The target is a leucine-rich repeat-containing N-terminal plant-type domain-containing protein from Oleaceae, possibly represented by a single domain.

Target sequence: MKDGIRCIEEEREALLKFKDELIDEYGRLSSWGNEKYKEDCCKWSGVSCDNQTNHIVRLDLRGLLYGEYESTAPLKGKISIWLLEIHHLKRLDLSFNDFNYSRIPQFIGSLGRLQYLDLFDSNFIGEIPHHLGNLSELKFLSLGSSNDGSLTSTNLDWLSRLHSLSGLIMDSVNLTLATDWFKQ

Starting minibinder sequence: DKYLFIKADYEDIEVTGKPLTKEELKEAYKYFLELVKEAEKAKDFEELFDVYEEFMELIKYMKKHGVDKKLIRKLRRRFKRKFSDRYRELMD

Modelled complex:
């Protein structure tokens, strides 16, 4: 192994497999790759590693805003299960992307170390998976949209399991069928 | 001391107010810009979420007065990005 490469190979491979399921029309992930000078995934755009363990702890893939915020340069495609190989992930930002009217993947609830999850305005639809309630360390959750709501939750029992939660954004989420379960 | 904020504004706000004049719309936009600055400078999570609530009141006001949906969408996207930037700064 080369000295000075912090990236854990298994996590690097997982990110490359994750990238393969995405459609990156604007080259936002161009720093991610197999080229010799890209061996250290801790230097990849949007990727941050823990200084002591070298595990990937942050993945910031938020869509870019430009031109008075009229365009996001979104990532598209599929959020693949390879993300689960990033076992120490604490922050995941996939906001302002375009996942083409898909459902939020249930397996995100298996990222047990997450403290920050932002899926805002990324063209998700349907029922919010109750598996998000498994994220016992989650401090911040954003699921809203800048459009009228396409996400729904028929009950909020999963939200009551998020005992570490201190910030919640659910703008434009359809809660008309949910039991109101605010601080009682 | 959890701070929990849940909004479900997919329900249409009934347009019951008079259309805004050009000057009134300019004042609303100026206020929006001030809210963005307040979010950028918020010193803790409580202050940041207070600004978010004021922003949502501005959005409700604009919807009540029939402001163009495309403009409202642009303002919501812009505010959310600045809010999230500051939120992450405060986490660090």
């Amino acid at each position: 192994m080369k000295d000075g490469i912090r990236c854990i190979e298994e996590e690097r491979e997982a990110l490359l497999k994750f990238k393969d399921e995405l459609i990156d029309e604007y080259g936002r992930l161009s720093s991610w790759g197999n080229e010799k000078y890209k061996e250290d995934c801790c230097k990849w755009s949007g990727v941050s590693c823990d200084n002591q363990t070298n595990h990937i702890v942050r993945l910031d893939l938020r869509g870019l805003l430009y031109g008075e915020y009229e365009s996001t340069a979104p990532l598209k495609g599929k959020i693949s299960i390879w993300l689960l190989e990033i076992h120490h992930l604490k922050r995941l930002d996939l906001s302002f992307n375009d996942f083409n009217y898909s459902r939020i993947p249930q397996f995100i609830g298996s990222l047990g170390r997450l403290q920050y999850l932002d899926l805002f305005d990324s063209n998700f639809i349907g029922e919010i998976p109750h598996h998000l309630g498994n994220l016992s360390e989650l401090k911040f959750l954003s699921l809203g949209s800048s459009n009228d709501g396409s996400l729904t939750s028929t009950n909020l029992d999963w939200l009551s399991r998020l005992h570490s939660l201190s910030g919640l954004i659910m703008d434009s989420v359809n809660l008309t069928l949910a039991t109101d379960w605010f601080k009682q | 001391d959890k701070y929990l904020f849940i909004k479900a504004d997919y329900e249409d706000i009934e347009v019951t107010g008079k259309p805004l004049t050009k000057e009134e719309l300019k004042e609303a936009y100026k206020y929006f810009l001030e809210l963005v600055k307040e979010a950028e400078k918020a010193k803790d999570f409580e202050e940041l979420f207070d600004v978010y609530e004021e922003f949502m009141e501005l959005i409700k006001y604009m919807k009540k007065h029939g402001v163009d949906k495309k403009l409202i969408r642009k303002l919501r996207r812009r505010f959310k990005r600045k809010f999230s930037d500051r939120y992450r700064e405060l986490m660090d």

All structures and binding outcomes described here are predictions from a computational model, not experimental measurements.

The first variant combines Y52F and D92F. Y52, in the binder's second helix, rests on target I169 and hydrogen-bonds to D171, while the C-terminal D92 forms salt bridges with target R58 and R91. The variant scores below the starting design, which remains the incumbent. The phenylalanines keep contact with target I169 and R91, respectively, but can neither hydrogen-bond nor pair charges, and either loss could be responsible.

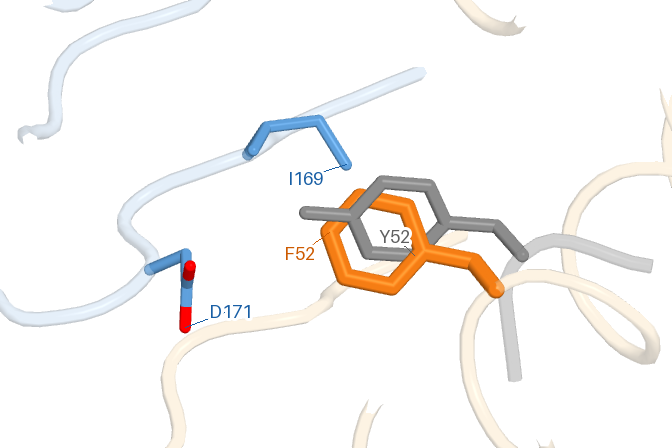
Y52F beside target I169 and D171, with the old side chain gray, the new one orange and target residues blue, as in all the close-ups. These views use one predicted model apiece and draw its polar contacts as dashes; only those that persist from model to model count as bonds in the text.

F5L, E11N and F83D come next. F5, in the binder's first strand, grazes target L168 to D171, loop residue E11 skims T176, and F83, in the third helix, lies against F140 and I169. The combination is predicted to be damaging. L5 settles on target L168 and N11 has no lasting partner, while D83 leaves F140 and scarcely reaches I169. Placing a carboxylate over this hydrophobic patch is a plausible cost.

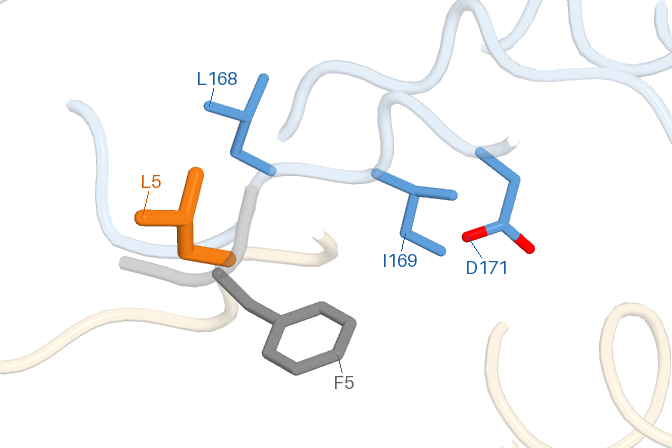
F5L with target L168, I169 and D171.

Another variant carries Y10N, E11V and Y87K. Loop residue Y10 contacts target D148, G149, V173 and N174, E11 is marginal, and Y87, in the third helix, covers target Y116 and F140. This design scores far below the incumbent. The model cannot place it reliably, so its contacts are unknown. Removing aromatic rings from widely separated parts of the interface may be more than the complex can absorb.

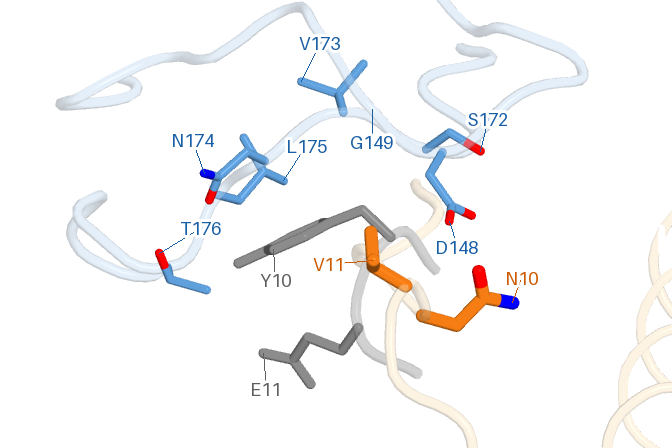
Y10N and E11V, laid onto the earlier design's pose, near target D148, G149, V173 and N174.

Y3E and M56E each introduce an acid. Y3, just before the first strand, brushes target S166 and G167, and M56, in the second helix, touches D171. The pair is predicted to be tolerated, scoring about level with the incumbent, and is not carried forward. E3 stays peripheral, and E56 sits near the like-charged target D171. New contacts from binder L4 and F5 around target S166 may offset that repulsion.

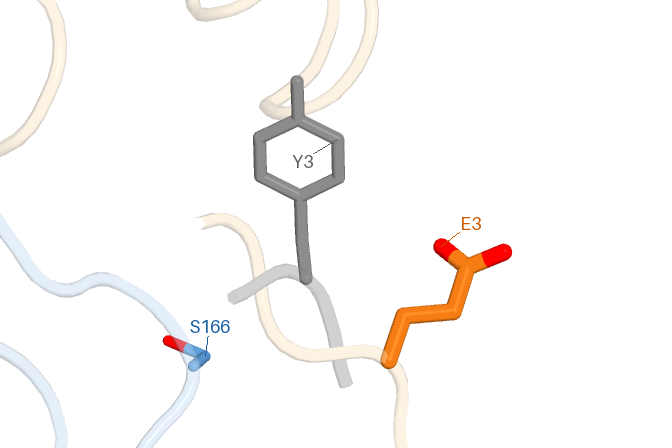
Y3E beside target S166.

R77S, Y87M and M91A all fall in the third helix. R77 lies along target F96 and S146 and forms a salt bridge with D121, Y87 covers target Y116 and F140, and M91 meets target R91 and Y116. Together the swaps are predicted to be damaging. S77 is too short to reach target D121, M87 retains only F140, and A91 has no persistent contact. The helix probably gives up too much surface, along with a charge pair.

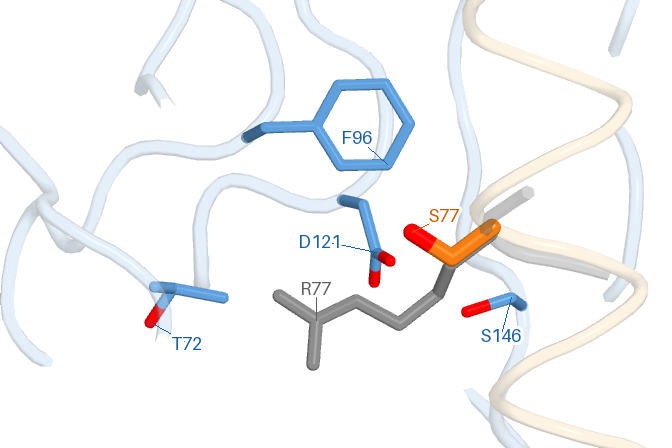
R77S with target F96, D121 and S146.

D1E and Y3F alter the N terminus, where D1 has no regular partner and Y3 only brushes target S166 and G167. The variant scores above the starting design and becomes the incumbent. E1 remains free, but F3 lies against target L165, S166, L168 and Q184, and binder A8 gains a backbone hydrogen bond with target S172. A ring without a hydroxyl may suit these leucines better, although D1E could also contribute.

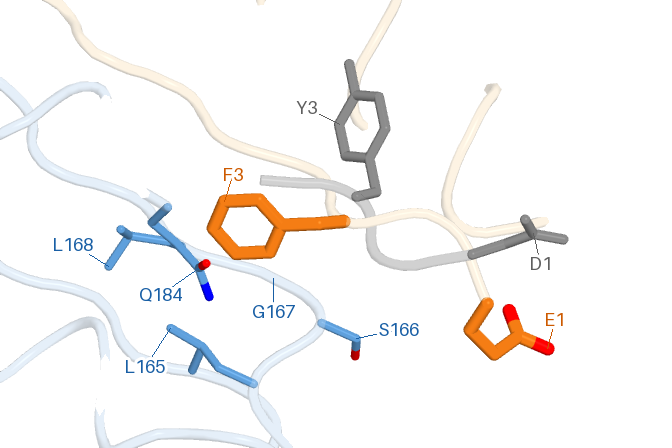
Y3F and D1E, with target L165, S166, L168 and Q184.

To this design are added K7Q, V15A and K18E. K7, in the first strand, touches target L175, whereas loop residues V15 and K18 have no sustained contact. The set is predicted to be advantageous, and all three swaps enter the incumbent. Q7 pairs its backbone with target L168 and M170, contacts I169 and hydrogen-bonds to D171, while A15 and E18 stay uninvolved. Binder L4 replaces F3 against target L165 and S166, suggesting that the strand has slid along its partner. The new pairing may help, but backbone bonds do not require glutamine.

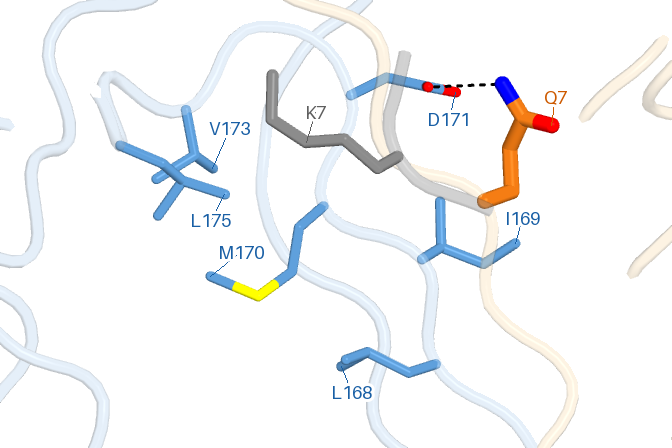
K7Q with target L168, I169, M170, D171 and L175.

The next swaps are F3A, L4H and R77F. F3 now only skims target L165 and S166, L4 lies along L165 to G167, and R77 contacts F96 and pairs with D121. The result falls below the incumbent. A3 touches target S166, and H4 makes backbone bonds with S166 and L168 as the strand shifts again. F77 spreads over target L65, T72 and F96, but this nonpolar contact may not repay the lost salt bridge.

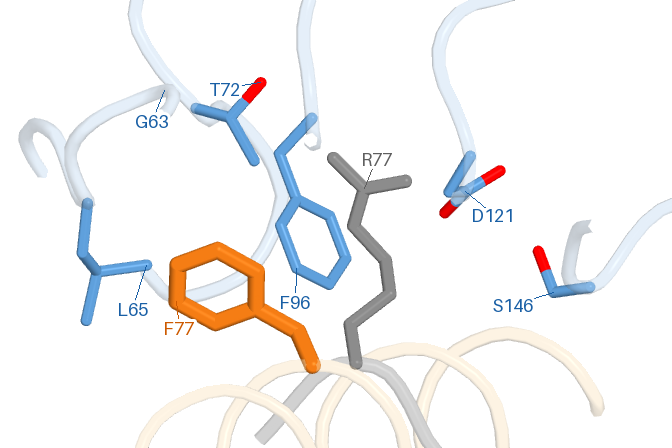
R77F with target L65, T72, F96 and D121.

I6V is paired with R77L. In the first strand, I6 nestles against target L168 and W181, while R77 has its partners F96 and D121. The predicted effect is damaging. The smaller V6 keeps only target L168, and L77 meets L65, T72 and F96. Binder R73 also loses its packing against target S146 and N147. As with phenylalanine, leaving D121 without its arginine is a likely cost, here confounded with the trimmed strand residue.

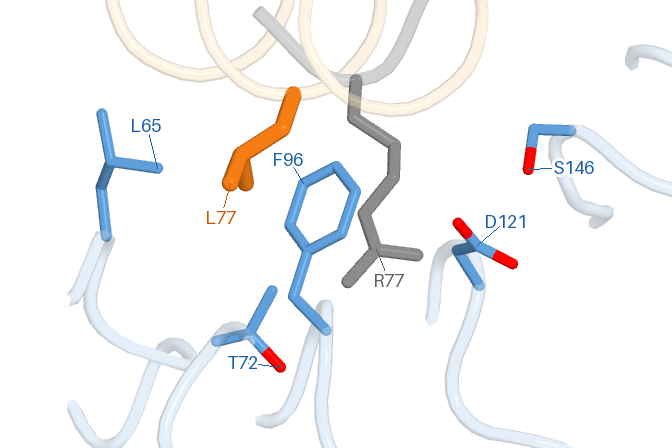
R77L with target L65, T72, F96 and D121.

E1D, F3Y and Q7K restore starting residues. E1 is free, F3 is marginal, and Q7 pairs with target L168 and M170 and bonds to D171. The variant scores below the incumbent. D1 is also free and Y3 contacts target L165, S166 and L168, but K7 only grazes M170, L175 and F182. Since V15A and K18E are still present, at least one of the N-terminal swaps appears to matter.

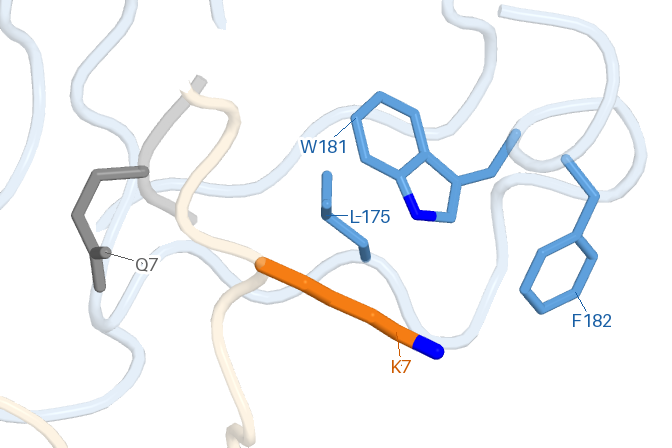
Q7K, with the old binder laid onto the new pose, near target L175, W181 and F182.

F3L and R77L are then combined with K80H. Besides the marginal F3 and the D121-bound R77, this affects K80 in the third helix, which lies across target F96, F120 and I169, forms a salt bridge with D118 and hydrogen-bonds to S142. These swaps are predicted to be damaging. L3 remains marginal, L77 touches target L65 and F96, and H80 keeps the aromatic contacts but offers D118 only a hydrogen bond. The target's aspartates probably prefer fully charged partners.

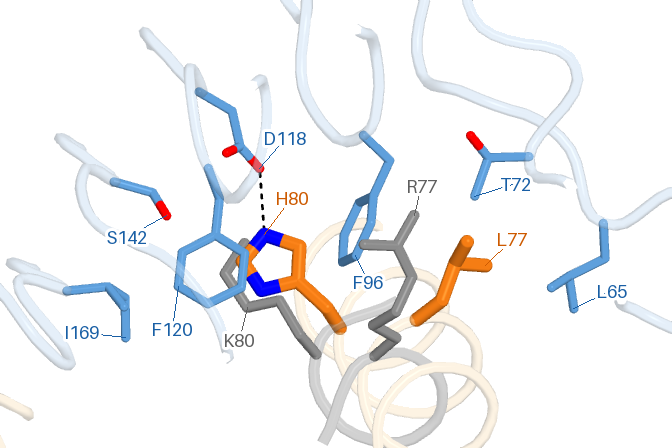
K80H and R77L with target F96, D118, F120 and S142.

A further variant contains I6M, R81E and S84V. I6 contacts target L168 and W181. In the third helix, R81 lies against target R62, L65 and F96 and bonds to the G63 backbone, while S84 hydrogen-bonds to D118. The design scores below the incumbent. M6 additionally reaches target F182, but E81 loses G63 and F96, and V84 cannot bond to D118. Removing the like-charge pairing with target R62 seems not to compensate for these losses.

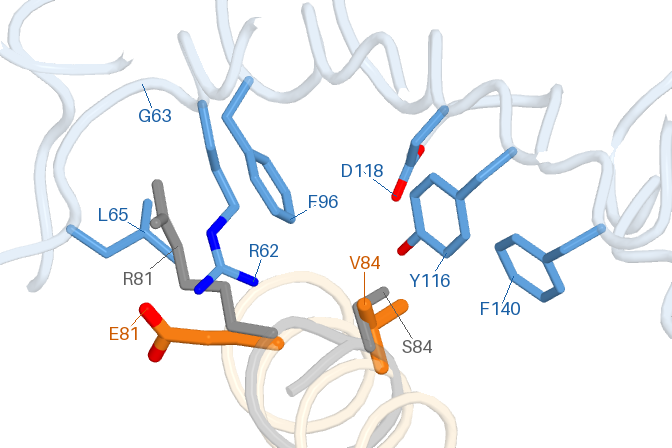
R81E and S84V with target R62, G63, L65 and D118.

A8V and R81K are more conservative. A8, in the first strand, touches target M170, and R81 spans R62, G63, L65 and F96. The model predicts the pair to be damaging. V8 makes a backbone bond to target D171, and other strand contacts around S166 disappear. K81 keeps the charge but, like glutamate, loses target G63 and F96, which suggests that arginine's reach and guanidinium group matter more than charge alone.

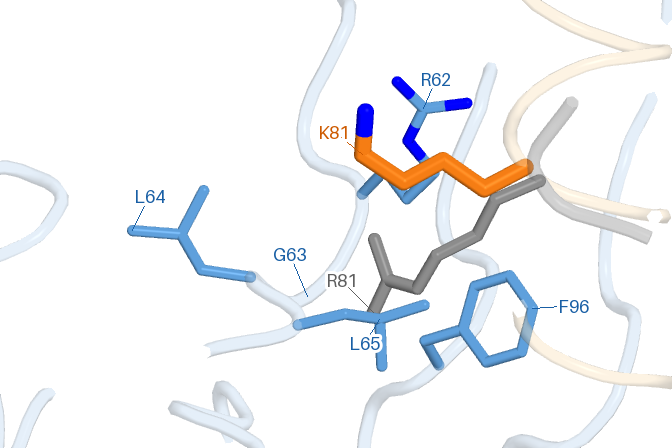
R81K with target R62, G63, L65 and F96.

Y52L, R77H and M91S involve the second and third helices. Y52 contacts target I169 and bonds to D171, R77 pairs with D121, and M91 leans on target Y116. The variant lands far below the incumbent. L52 keeps only target I169, H77 touches L65 and F96 without a salt bridge, and S91 has no stable contact. The large drop may reflect simultaneous weakening at separate sites.

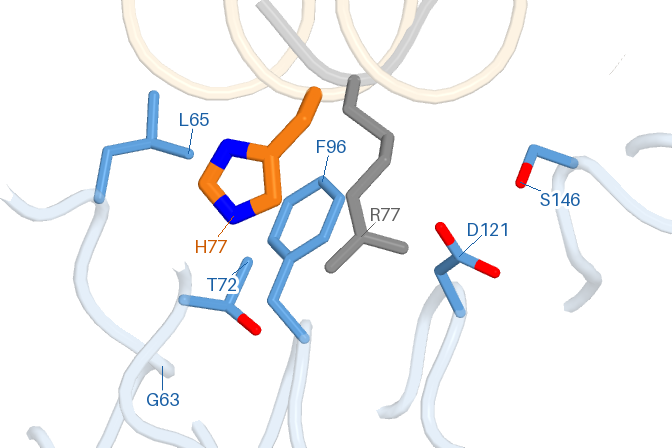
R77H with target L65, F96 and D121.

R76Y and R77H replace neighboring arginines. R76 hydrogen-bonds to the backbone of target S145 and S146, and R77 contacts F96 and D121. The change is predicted to be damaging. Y76 lies against target F120 and S146, while H77 touches L65 and F96 and bonds to the G63 backbone. Both rings find surfaces, but apparently do not make up for the arginines' polar interactions.

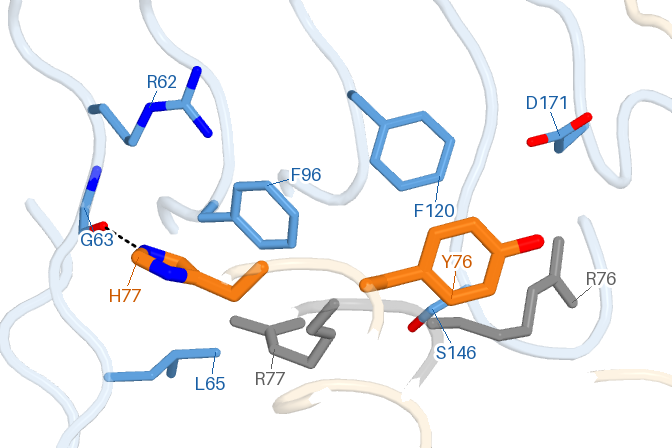
R76Y and R77H with target G63, F96, F120 and S146.

Y52K and R76M are tested with D85S. Y52 engages target I169 and D171, R76 bonds to the S145 and S146 backbone, and D85, in the third helix, forms a salt bridge with target R62. The prediction is severely damaging. K52 keeps target I169 and gains a salt bridge with D171, M76 merely touches S146, and S85 hydrogen-bonds to R62. The new charge pair seems insufficient against the loss of the tyrosine ring, the bonds from R76 and the original salt bridge.

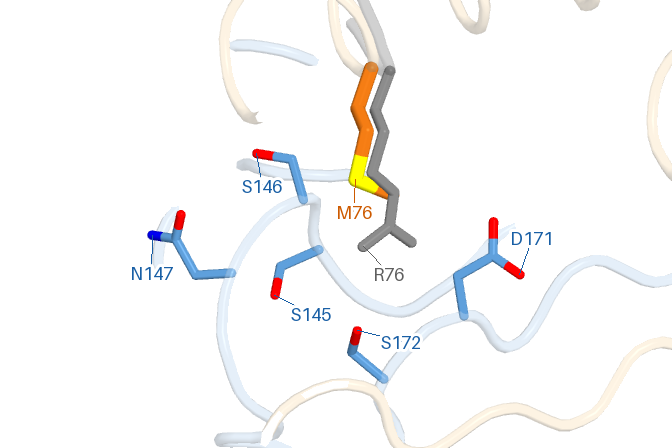
R76M with target S145, S146 and D171.

I6W and Y10V change the first strand and the following loop. I6 touches target L168 and W181, and Y10 now runs along S172, V173, N174 and T176. This variant scores below the incumbent. W6 reaches widely, to target L156, L168, M170, L175 and F182, but V10 has no enduring contact, and binder L4 and F5 lose their hold on target S166. The bulky indole may displace the strand, or the missing tyrosine may be the greater cost.

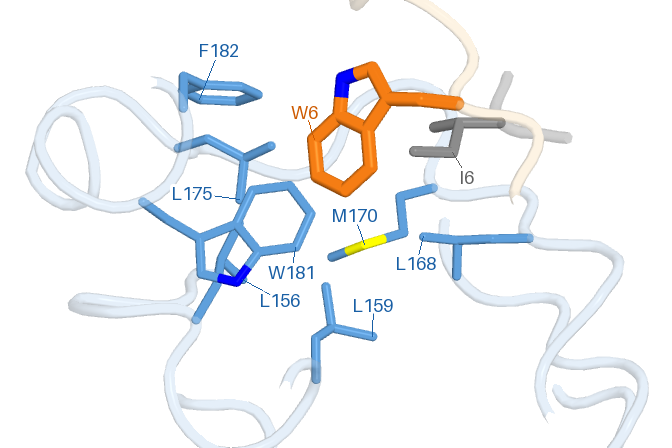
I6W with target L156, L168, M170, L175 and F182.

I13V and E14K lie in a binder loop and V51T in the second helix, and none of the original residues has a consistent target contact. The swaps are predicted to be advantageous and join the incumbent. The new residues do not engage the target either, so direct contacts cannot explain the gain. The strand does shift, returning binder F3 to target L165, S166 and L168, which hints at an indirect effect.

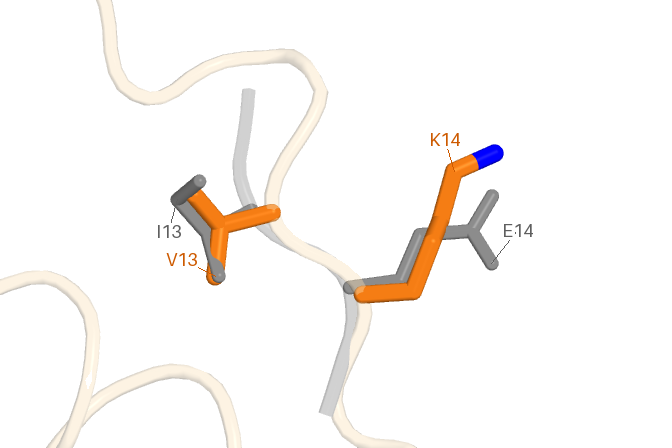
I13V and E14K, with no target residue close enough to be drawn.

This design is the best overall, scoring far above the start with a confidently predicted interface. It carries D1E, Y3F, K7Q, I13V, E14K, V15A, K18E and V51T.

Final sequence: EKFLFIQADYEDVKATGEPLTKEELKEAYKYFLELVKEAEKAKDFEELFDTYEEFMELIKYMKKHGVDKKLIRKLRRRFKRKFSDRYRELMD

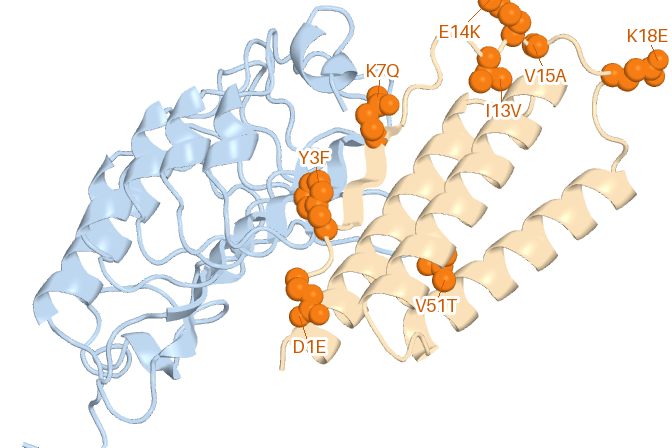
The whole final complex, with the target pale blue, the binder pale orange and side chains that differ from the start as orange spheres.

The predictions favor a binder that lays a strand alongside target S166 to S172. In the final model, binder L4, I6 and A8 supply the backbone pairing, and F3 and F5 provide hydrophobic contact around target L168. Q7 rests on target L175, so its earlier bond to D171 appears dispensable. Because the strand's register varies, its individual preferences are tentative. Nearby, the model favors aromatic rings at binder 49, 52, 83 and 87 over target I169, F140 and Y116, with Y52 also bonding to D171 and M91 extending the cover of Y116.

Along the third helix, the favored side chains are mostly long and charged. Binder R73 and R76 bond around target S146, with R76 also pairing with D171. R77 and K80 cross target F96 to reach D121 and D118, respectively, R81 bonds to the G63 backbone, and the small, polar S84 bonds to D118. Binder D85 complements target R62, R88 complements D60 and D93, and D92 complements R58 and R91.

Since no swap was tested alone, these preferences are inferences, strongest where they recur: every variant replacing binder Y10, Y52, R76, R77, R81, Y87 or M91 scores below its incumbent. The predictions argue against trading salt bridges and hydrogen bonds for nonpolar bulk, shrinking the aromatic residues that cover the target, or placing charge on its hydrophobic patch.